Target, bifunctional isochorismate lyase/aryl carrier protein from Actinomycetes (possibly a single domain): MTTAALREQVGELLGRPVTDEEDLLAAGLDSIRLMVLAERWESEGADVSFVTLLENPTVAAWARLVGN

Starting antibody Fv: VH: EVQLLESGGGLVQPGGSLRLSCAASGFTIRNRRMSWVRQAPGKGLEWVSAIIGSRGSTYYADSVKGRFTISRDNSKNTLYLQMNSLRAEDTAVYYCAKLNFLNIYWGQGTLVTVSS VL: DIQMTQSPSSLSASVGDRVTITCRASQSIYDLLNWYQQKPGKAPKLLIYAASNLESGVPSRFSGSGSGTDFTLTISSLQPEDFATYYCQQGGGGPSVTFGQGTKVEIK

Co-folded model of the target and the binder:
Amino acid sequence: MTTAALREQVGELLGRPVTDEEDLLAAGLDSIRLMVLAERWESEGADVSFVTLLENPTVAAWARLVGN
Amino acid sequence: EVQLLESGGGLVQPGGSLRLSCAASGFTIRNRRMSWVRQAPGKGLEWVSAIIGSRGSTYYADSVKGRFTISRDNSKNTLYLQMNSLRAEDTAVYYCAKLNFLNIYWGQGTLVTVSS
Amino acid sequence: DIQMTQSPSSLSASVGDRVTITCRASQSIYDLLNWYQQKPGKAPKLLIYAASNLESGVPSRFSGSGSGTDFTLTISSLQPEDFATYYCQQGGGGPSVTFGQGTKVEIK
């Protein structure tokens, strides 16, 4: 998954465009919405750890974790 | 309607082997996090193993590493647990489950008894 | 692994009592904690997900609270069908899942 695709997925859930360095928790991405994304990412083959995602909650950081 | 149906439990001697199956319906186990959880008689729930993602990465509790192997057959929508070198402390009801995240499902369990 | 410590291990209560069960994680799991009810011979049943969200079909006398490391399940007025064993489960600590050791709620 590319950074651009991830940015689009997060923007879709938040209802607006997001930047790659924006704090997604401060932007209103809650645990339920994150669970929706994580279900999708696992179905695409990613190994997901919520604690790791929440440590650095940005598109840039998440792209390195789920994009590989 | 989602169902997880375990089978393959039974009585086995220490040192023996057994393979558990979990047939899933109502959802596709491909690329999903699927787990085995066991419960010894009168005891609590213990996570045993998981298989995660499209690559099928596998993970095990320390108590079963090297003895148990989790696998899946996506064409049959079925999860497996191969149990080797069984010990008395492996006696438990074994549950197939989709845990974590949304849409949590449990099977009915299958009993494994390890006894002489 | 994230250790889950559940308290008490058992309790006795009467119908109508308020019951409180606690669960503590060895490190922060944010709100990524589930509560289950289990009756003898049955698979666990989900009550609460993500610390405070009531699963569909679960009576409103059940509630969950907490975040970080400390979590609470409350039954506001215990009913006869609520005598069971309750488990917390962390859902955010990577590939592994851990459960609290359980709390058996018995008739006084």
């Amino acid at each position: 998954m590319t950074t651009a695709a991830l940015r689009e997925q997060v923007g879709e859930l938040l209802g607006r465009p997001v930047t790659d360095e924006e704090d997604l928790l401060a932007a209103g991405l809650d645990s339920i919405r994150l669970m929706v994304l994580a279900e999708r990412w696992e179905s695409e083959g990613a190994d997901v750890s919520f604690v790791t995602l929440l440590e650095n909650p940005t598109v840039a950081a998440w792209a390195r974790l789920v994009g590989n | 309607e989602v169902q997880l149906l375990e089978s393959g439990g039974g009585l086995v001697q220490p040192g023996g082997s057994l393979r558990l199956s979990c047939a899933a319906s109502g959802f596709t186990i491909r690329n999903r996090r699927m787990s085995w959880v066991r419960q010894a008689p009168g005891k609590g729930l213990e996570w045993v193993s998981a298989i995660i993602g499209s690559r099928g990465s596998t993970y095990y509790a320390d108590s079963v590493k090297g003895r148990f192997t989790i696998s899946r057959d996506n064409s049959k929508n079925t999860l497996y647990l191969q149990m080797n070198s069984l010990r008395a402390e492996d006696t438990a009801v074994y549950y197939c489950a989709k845990l974590n995240f949304l849409n949590i499902y449990w099977g009915q369990g299958t009993l494994v008894t390890v006894s002489s | 692994d994230i250790q889950m410590t559940q308290s008490p291990s058992s309790l006795s209560a009467s119908v109508g009592d308020r019951v409180t069960i606690t669960c503590r994680a060895s490190q922060s799991i944010y709100d990524l904690l589930n509560w289950y009810q289990q009756k003898p011979g049955k698979a666990p049943k989900l009550l609460i997900y993500a610390a405070s969200n009531l699963e569909s079909g679960v009576p409103s006398r059940f509630s969950g609270s907490g975040s970080g490391t400390d979590f609470t399940l409350t039954i506001s007025s215990l009913q006869p069908e609520d005598f069971a064993t309750y488990y917390c489960q962390q859902g955010g600590g990577g590939p592994s899942v851990t459960f609290g050791q359980g709390t058996k709620v018995e008739i006084k």

The site lay mostly on helices, with a hydrophobic face formed by I32, M35, F50, V51 and L54 beside the acidic E39 and E42 and a loop from G45 to S49. Binder residues are marked heavy or light throughout, unmarked residues are the target's, and numbering is sequential along each chain.

In the starting design, heavy R32 and heavy K98 formed salt bridges with E39. In CDR-H3, heavy F101 lay against A38, E39, E42 and F50, and heavy L102 against M35 and V36. Light Y30, light L32 and light Y49 covered much of the hydrophobic face. All structures and binding outcomes here were computed, with no experimental measurement behind them. Each mutant was built on the best design so far, called the baseline, and compared with it.

## Mutant 1: heavy 55

The swap was R to L at heavy position 55, in CDR-H2, where the arginine had no lasting contact with the target. Predicted binding deteriorated, and the starting design remained the baseline. The mutant could not be placed reliably on the target, and the contacts did not explain why.

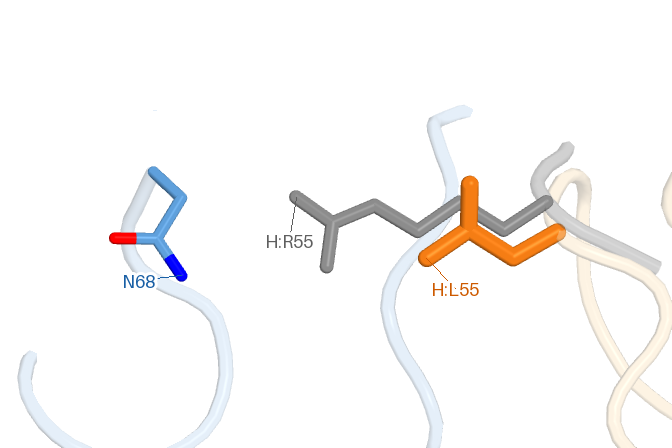
R to L at heavy position 55, with the old side chain in gray, the new one in orange and target N68 in blue. These views use one predicted model apiece and draw its polar contacts as dashes; the text follows the consensus of the predictions, so the two can differ.

## Mutant 2: heavy 100

N to Q at heavy position 100 lengthened a CDR-H3 side chain that only grazed E39. With this swap the antibody ended up a stronger predicted binder, and it became the baseline. The glutamine also just grazed E39, but heavy R32 gained a salt bridge with E42, and heavy N103 gained backbone and side-chain hydrogen bonds to E39. The benefit may have been indirect, through better seating against the acidic patch.

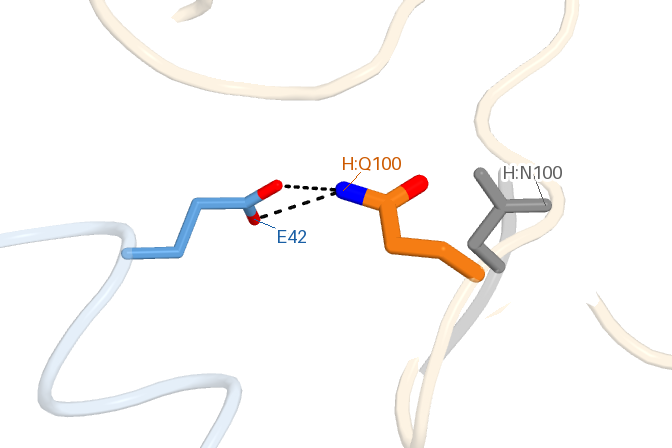
N to Q at heavy position 100, with target E42.

## Mutant 3: heavy 102

L to I at heavy position 102 altered a residue that rested on M35 and hydrogen-bonded to E39 through its backbone. The mutant was expected to fall far short of the baseline in binding. No dependable pose emerged. Isoleucine is as hydrophobic as leucine but branches closer to the backbone, so shape probably mattered here.

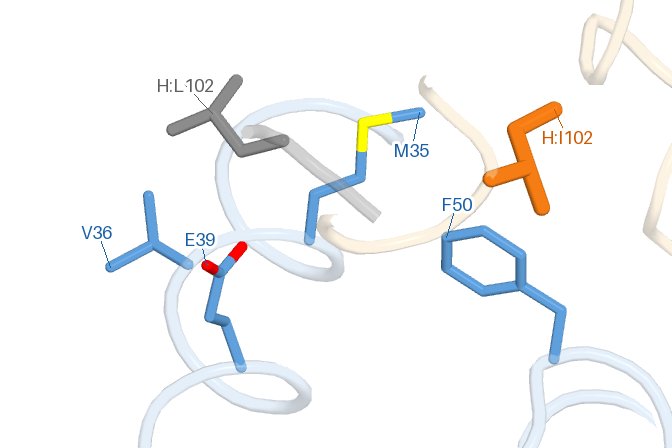
L to I at heavy position 102, overlaid on the earlier design's pose, with target M35, V36, E39 and F50.

## Mutant 4: heavy 54, 102 and 103

This mutant combined S to Q at heavy position 54, L to W at heavy position 102 and N to K at heavy position 103. The serine, in CDR-H2, had hydrogen-bonded to the G45 backbone, the leucine had met M35 and E39, and the asparagine had bonded to E39. Modelled binding deteriorated sharply, leaving no trustworthy complex. Tryptophan may have crowded M35, but the swaps could not be judged separately.

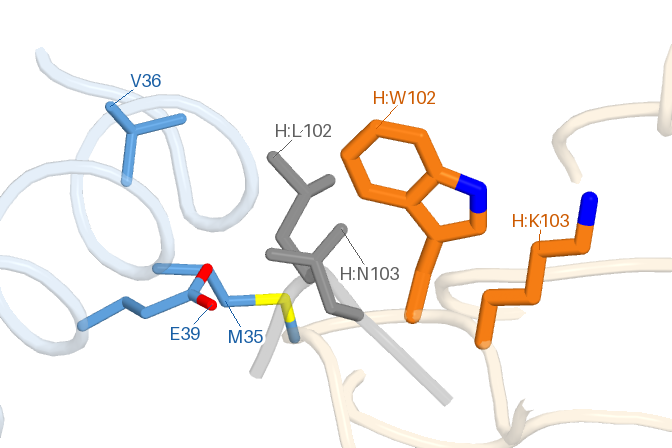
L to W at heavy position 102 and N to K at heavy position 103, with target M35, V36 and E39.

## Mutant 5: light 32

L to Y at light position 32 replaced a CDR-L1 leucine that sat against F50. The antibody ended up a much weaker predicted binder. Its placement was uncertain, though a plausible reading was that the larger ring and its polar hydroxyl fitted poorly into a snug hydrophobic contact.

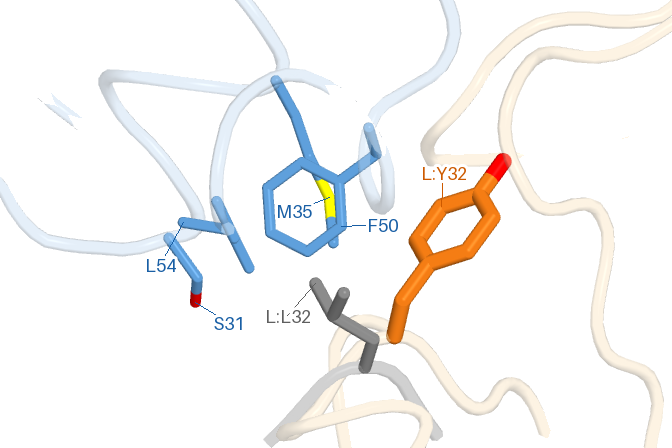
L to Y at light position 32, with target S31, M35, F50 and L54.

## Mutant 6: heavy 98, light 50 and 94

K to G at heavy position 98 came with A to K at light position 50 and G to A at light position 94. The original lysine had formed a salt bridge with E39, while light A50 had brushed S31, I32 and M35, and light G94 had brushed V51. The mutant was expected to bind far less well than the baseline, and it found no convincing pose. Losing the salt bridge and putting a charge beside hydrophobic residues were both possible causes, neither isolated here.

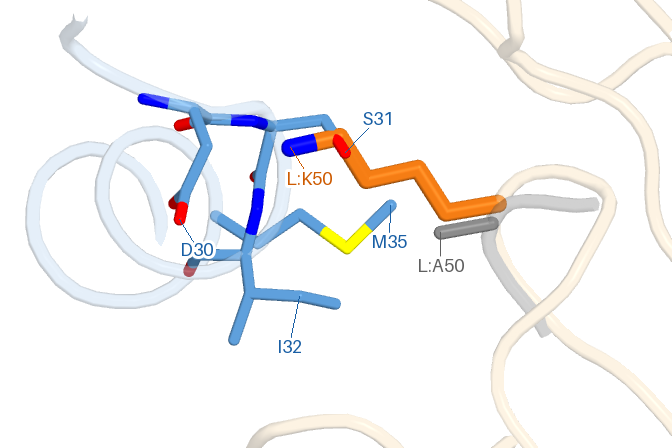
A to K at light position 50, overlaid on the earlier design's pose, with target D30, S31, I32 and M35.

## Mutant 7: light 31, 49 and 50

The light chain received D to T at position 31, Y to H at position 49 and A to Y at position 50. The aspartate had hydrogen-bonded to S31, the framework tyrosine had leaned on I32, and the alanine had skimmed S31, I32 and M35. Predicted binding deteriorated greatly, with no reliable arrangement to inspect. All the swaps faced the same short helical stretch and may together have spoiled the fit there.

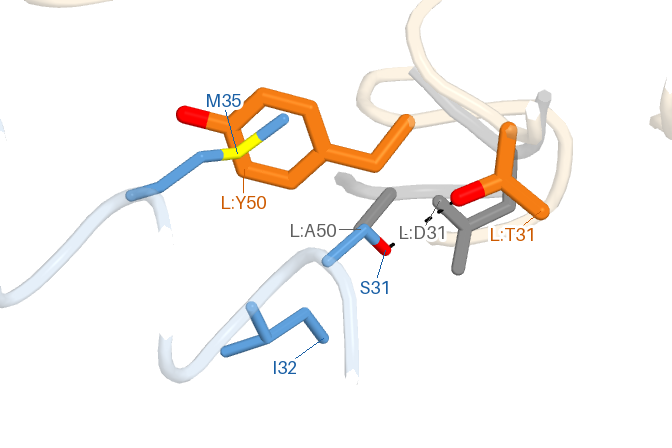
A to Y at light position 50 and D to T at light position 31, with target S31, I32 and M35.

## Mutant 8: light 91

G to Q at light position 91 added a side chain in CDR-L3, where the glycine had made no consistent target contact. The result was a much weaker binder in the prediction, and the swap was not kept. The complex was too uncertain to show a cause. The glutamine may have been hard to accommodate among the neighbours it had in this baseline.

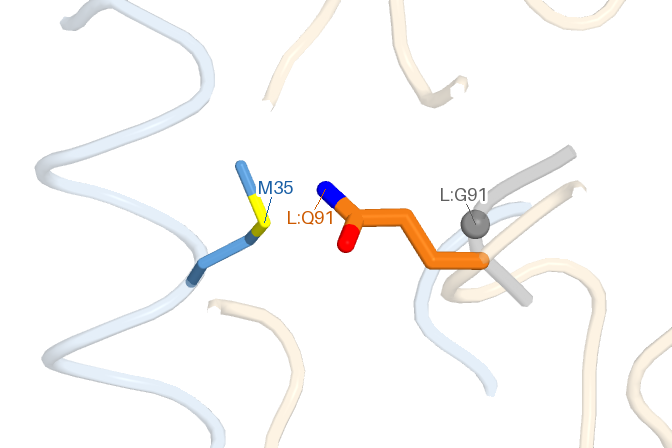
G to Q at light position 91, with target M35.

## Mutant 9: heavy 100 and 103, light 30

The swaps were Q to R at heavy position 100, N to Y at heavy position 103 and Y to I at light position 30. The glutamine had grazed E39, the asparagine had hydrogen-bonded to it, and the tyrosine had covered L54. The mutant was expected to trail the baseline in binding by a wide margin. With no credible pose, extra bulk in CDR-H3 could not be distinguished from reduced cover over L54 as the cause.

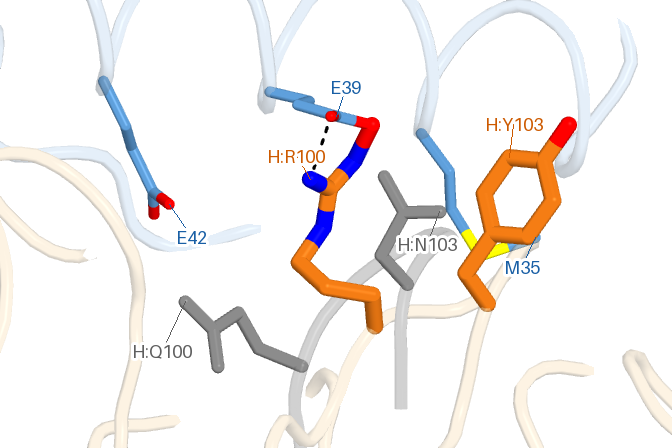
Q to R at heavy position 100 and N to Y at heavy position 103, with target M35, E39 and E42.

## Mutant 10: heavy 103

N to P at heavy position 103 replaced the asparagine that lay against E39 and bonded to it through backbone and side chain. Predicted binding improved, and the proline joined heavy Q100 in the baseline.

The proline made no persistent target contact. The salt bridge with E42 passed from heavy R32 to heavy R33, which gave up its backbone bond there. Heavy I52 came against E42, and heavy N31 shifted from G45 to S43. Proline restricts the backbone, so it may have favored a loop shape worth more than the lost hydrogen bonds.

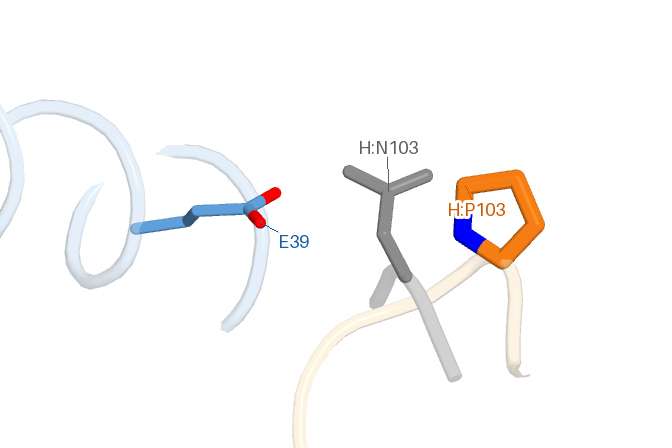
N to P at heavy position 103, with target E39.

## Mutant 11: light 53

N to V at light position 53 changed a CDR-L2 residue that only just reached I32. The antibody came out a weaker predicted binder. Valine did settle against I32, and heavy N31 and heavy R32 gained contacts with S43 and E39, respectively. However, the backbone hydrogen bond between light G92 and V51 disappeared, as did the contact of heavy I52 with E42. Those losses may have outweighed the local gain.

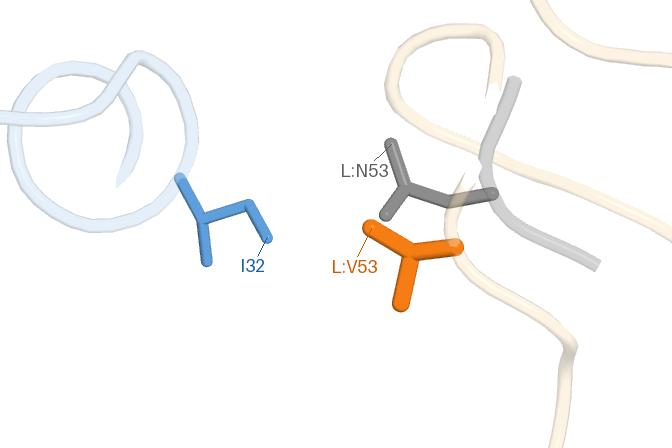
N to V at light position 53, with target I32.

## Mutant 12: heavy 98

K to H at heavy position 98 exchanged the lysine that formed a salt bridge with E39. Given this swap, binding was expected to fall short of the baseline. Histidine hydrogen-bonded to E39 instead, and heavy R33 gained a bond to the V48 backbone. A shorter, mostly neutral side chain was probably a poor substitute for a full positive charge.

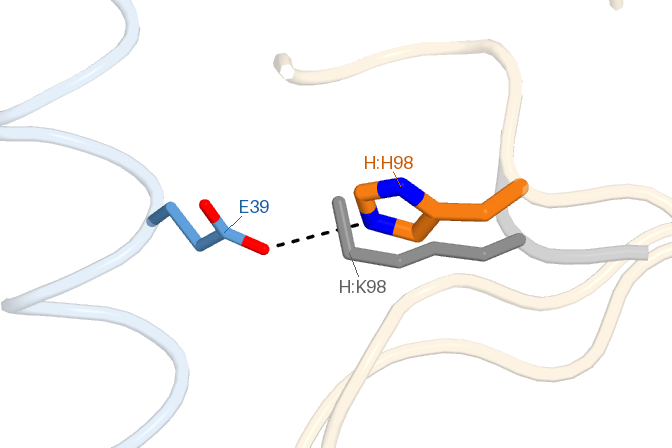
K to H at heavy position 98, with target E39.

## Mutant 13: light 31

D to F at light position 31 put an aromatic ring where aspartate had hydrogen-bonded to S31. Computed binding deteriorated. The ring touched S31, M35, F50 and L54, but the S31 hydrogen bond was gone, light G92 lost its backbone bond to V51, and heavy F101 lost contact with E42. Broader hydrophobic contact apparently did not repay those losses.

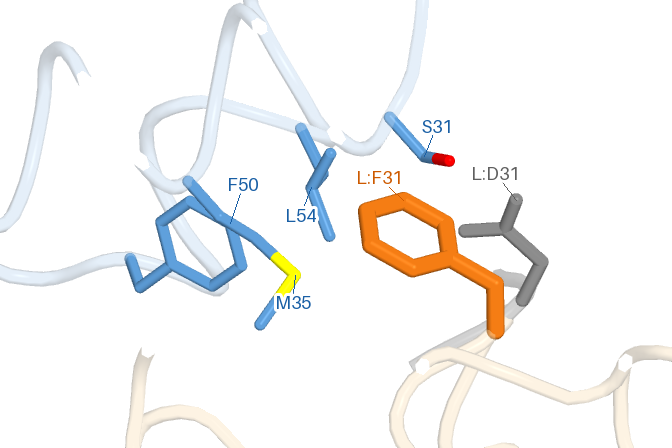
D to F at light position 31, with target S31, M35, F50 and L54.

## Mutant 14: heavy 101

F to Y at heavy position 101 added a hydroxyl to the ring nestled among M35, A38, E39, E42 and F50. The mutant ended up with about the same predicted binding as the baseline, which kept phenylalanine. Tyrosine gained a hydrogen bond to E42 and lost the contact with F50, changes that may have roughly cancelled.

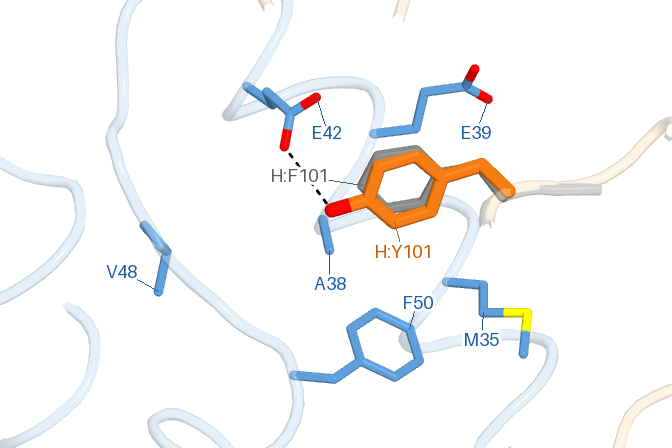
F to Y at heavy position 101, with target M35, A38, E39, E42, V48 and F50.

## Mutant 15: heavy 33, light 91 and 92

R to Y at heavy position 33 was combined with G to Q at light position 91 and G to I at light position 92. The arginine had formed a salt bridge with E42, light G91 had grazed F50, and light G92 had bonded backbone to backbone with V51. The mutant was expected to surpass the baseline in binding, and all three swaps were carried forward.

Heavy Y33 bonded to E42 through its backbone, light Q91 rested on F50, and light I92 lightly touched F50, V51 and L54. Heavy N31 and heavy R32 gained contacts around E42, S43 and G45, while heavy I52 left E42, light Y30 left V51 and light L32 left L54. Light Q91 alone had been very unfavorable in an earlier baseline, so its effect seemed to depend on the accompanying swaps or on heavy P103. No single swap could be credited.

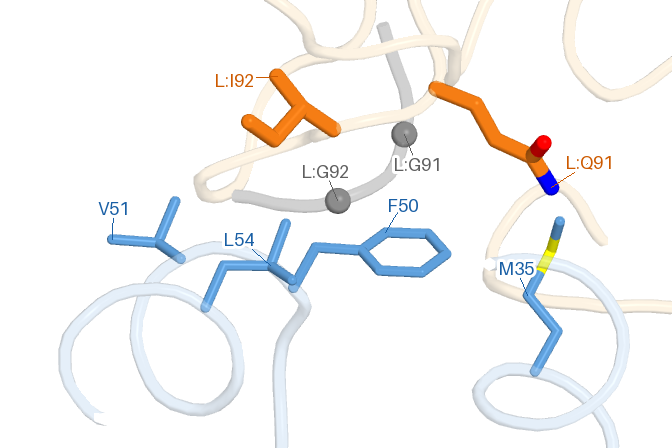
G to I at light position 92 and G to Q at light position 91, with target M35, F50, V51 and L54.

## Mutant 16: heavy 32

R to H at heavy position 32 replaced a CDR-H1 arginine that formed a salt bridge with E39 and lay along E42 and S43. Predicted binding deteriorated. Histidine stayed against E42 and S43 and hydrogen-bonded to E42, but the bridge was lost. As at heavy position 98, E39 appeared to prefer a long, positively charged partner.

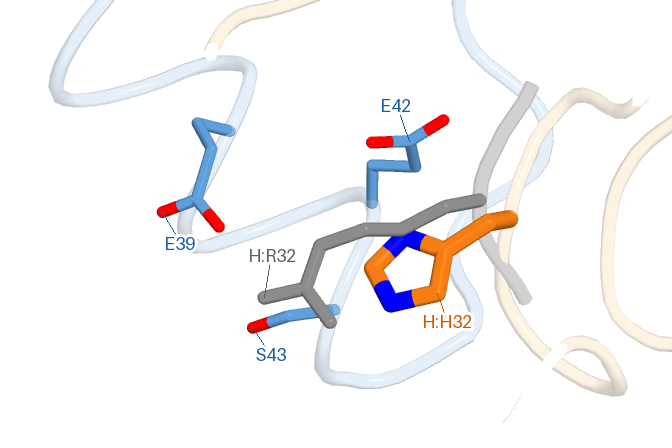
R to H at heavy position 32, with target E39, E42 and S43.

## Mutant 17: heavy 101

F to I at heavy position 101 put a branched aliphatic side chain where the ring had contacted M35, A38, E39, E42, V48, S49 and F50. The antibody ended up a far weaker predicted binder. Isoleucine missed M35 and S49, heavy K98 lost its salt bridge with E39, and heavy Q100 lost a hydrogen bond to E42. A new bridge from heavy R32 to E42 did not compensate. The ring probably both filled this space and positioned its polar neighbours.

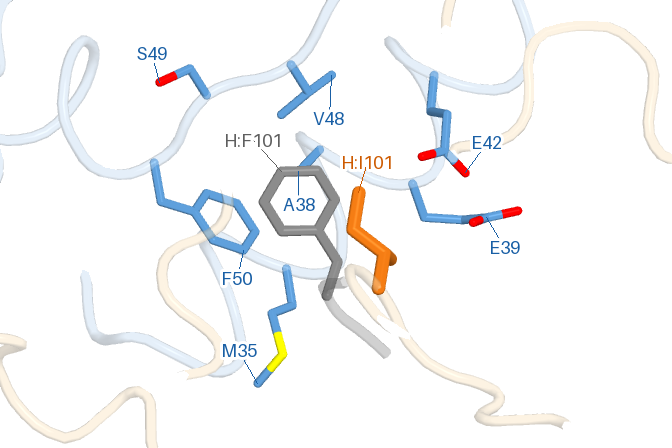
F to I at heavy position 101, with target M35, A38, E39, E42, V48, S49 and F50.

## Mutant 18: heavy 101

F to Y at heavy position 101 was tried on the newer baseline, where the phenylalanine reached V48 and S49 as well as M35, A38, E39, E42 and F50. This mutant was expected to fall short of the baseline in binding. Tyrosine hydrogen-bonded to the V48 backbone, and light I92 gained a backbone bond with V51, but the ring no longer nestled against M35, V48 or S49. The hydroxyl may have cost more than in mutant 14 because there was a closer fit to disturb.

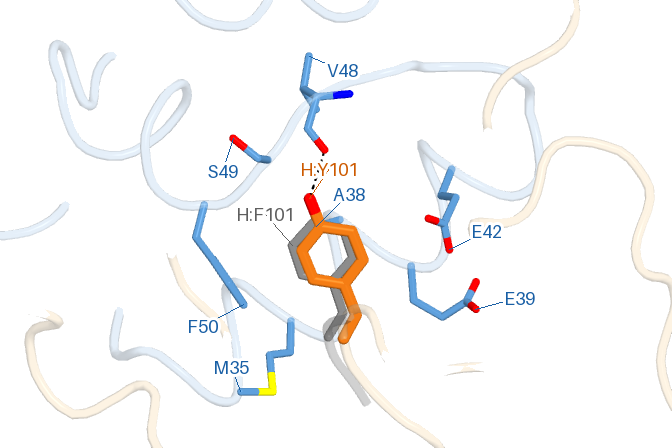
F to Y at heavy position 101, with target M35, A38, E39, E42, V48, S49 and F50.

## The final design and what the target favored

The best design was mutant 15. It carried R to Y at heavy position 33, N to Q at heavy position 100, N to P at heavy position 103, G to Q at light position 91 and G to I at light position 92. It was predicted to bind far better than the start, with moderate confidence in the modelled interface.

Final sequence: VH: EVQLLESGGGLVQPGGSLRLSCAASGFTIRNRYMSWVRQAPGKGLEWVSAIIGSRGSTYYADSVKGRFTISRDNSKNTLYLQMNSLRAEDTAVYYCAKLQFLPIYWGQGTLVTVSS VL: DIQMTQSPSSLSASVGDRVTITCRASQSIYDLLNWYQQKPGKAPKLLIYAASNLESGVPSRFSGSGSGTDFTLTISSLQPEDFATYYCQQQIGGPSVTFGQGTKVEIK

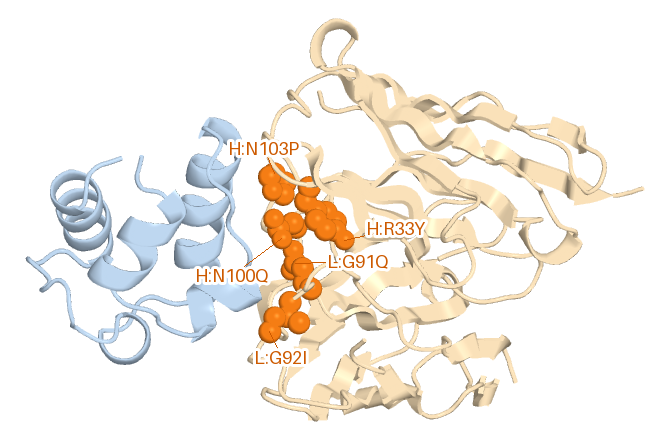
The whole final complex, with the target in pale blue, the binder in pale orange and side chains that differ from the start as orange spheres.

The predictions favored a hydrophobic centre of phenylalanine at heavy position 101, reaching from M35 to F50, and leucine at heavy position 102, on M35. Beside it they favored long, positive side chains at heavy positions 32 and 98 to pair with E39. Glutamine suited heavy position 100, where it finally hydrogen-bonded to E42 and the V48 backbone, and proline suited heavy position 103, probably by shaping the loop. Across the rest of the site, light L32 on F50 and the small, polar light D31 at S31 were preferred, while light Y30 and light Y49 covered L54 and I32. Heavy Y33, light Q91 and light I92 were supported only as a set.

The predictions argued against histidine in place of the charges facing E39, isoleucine at heavy position 101 or 102, tyrosine at light position 32 and leucine at heavy position 55. Tyrosine at heavy position 101 was neutral at best. They also disfavored the hydrophobic swaps at light positions 31 and 53, where added local contact came with lost hydrogen bonding and weaker predicted binding.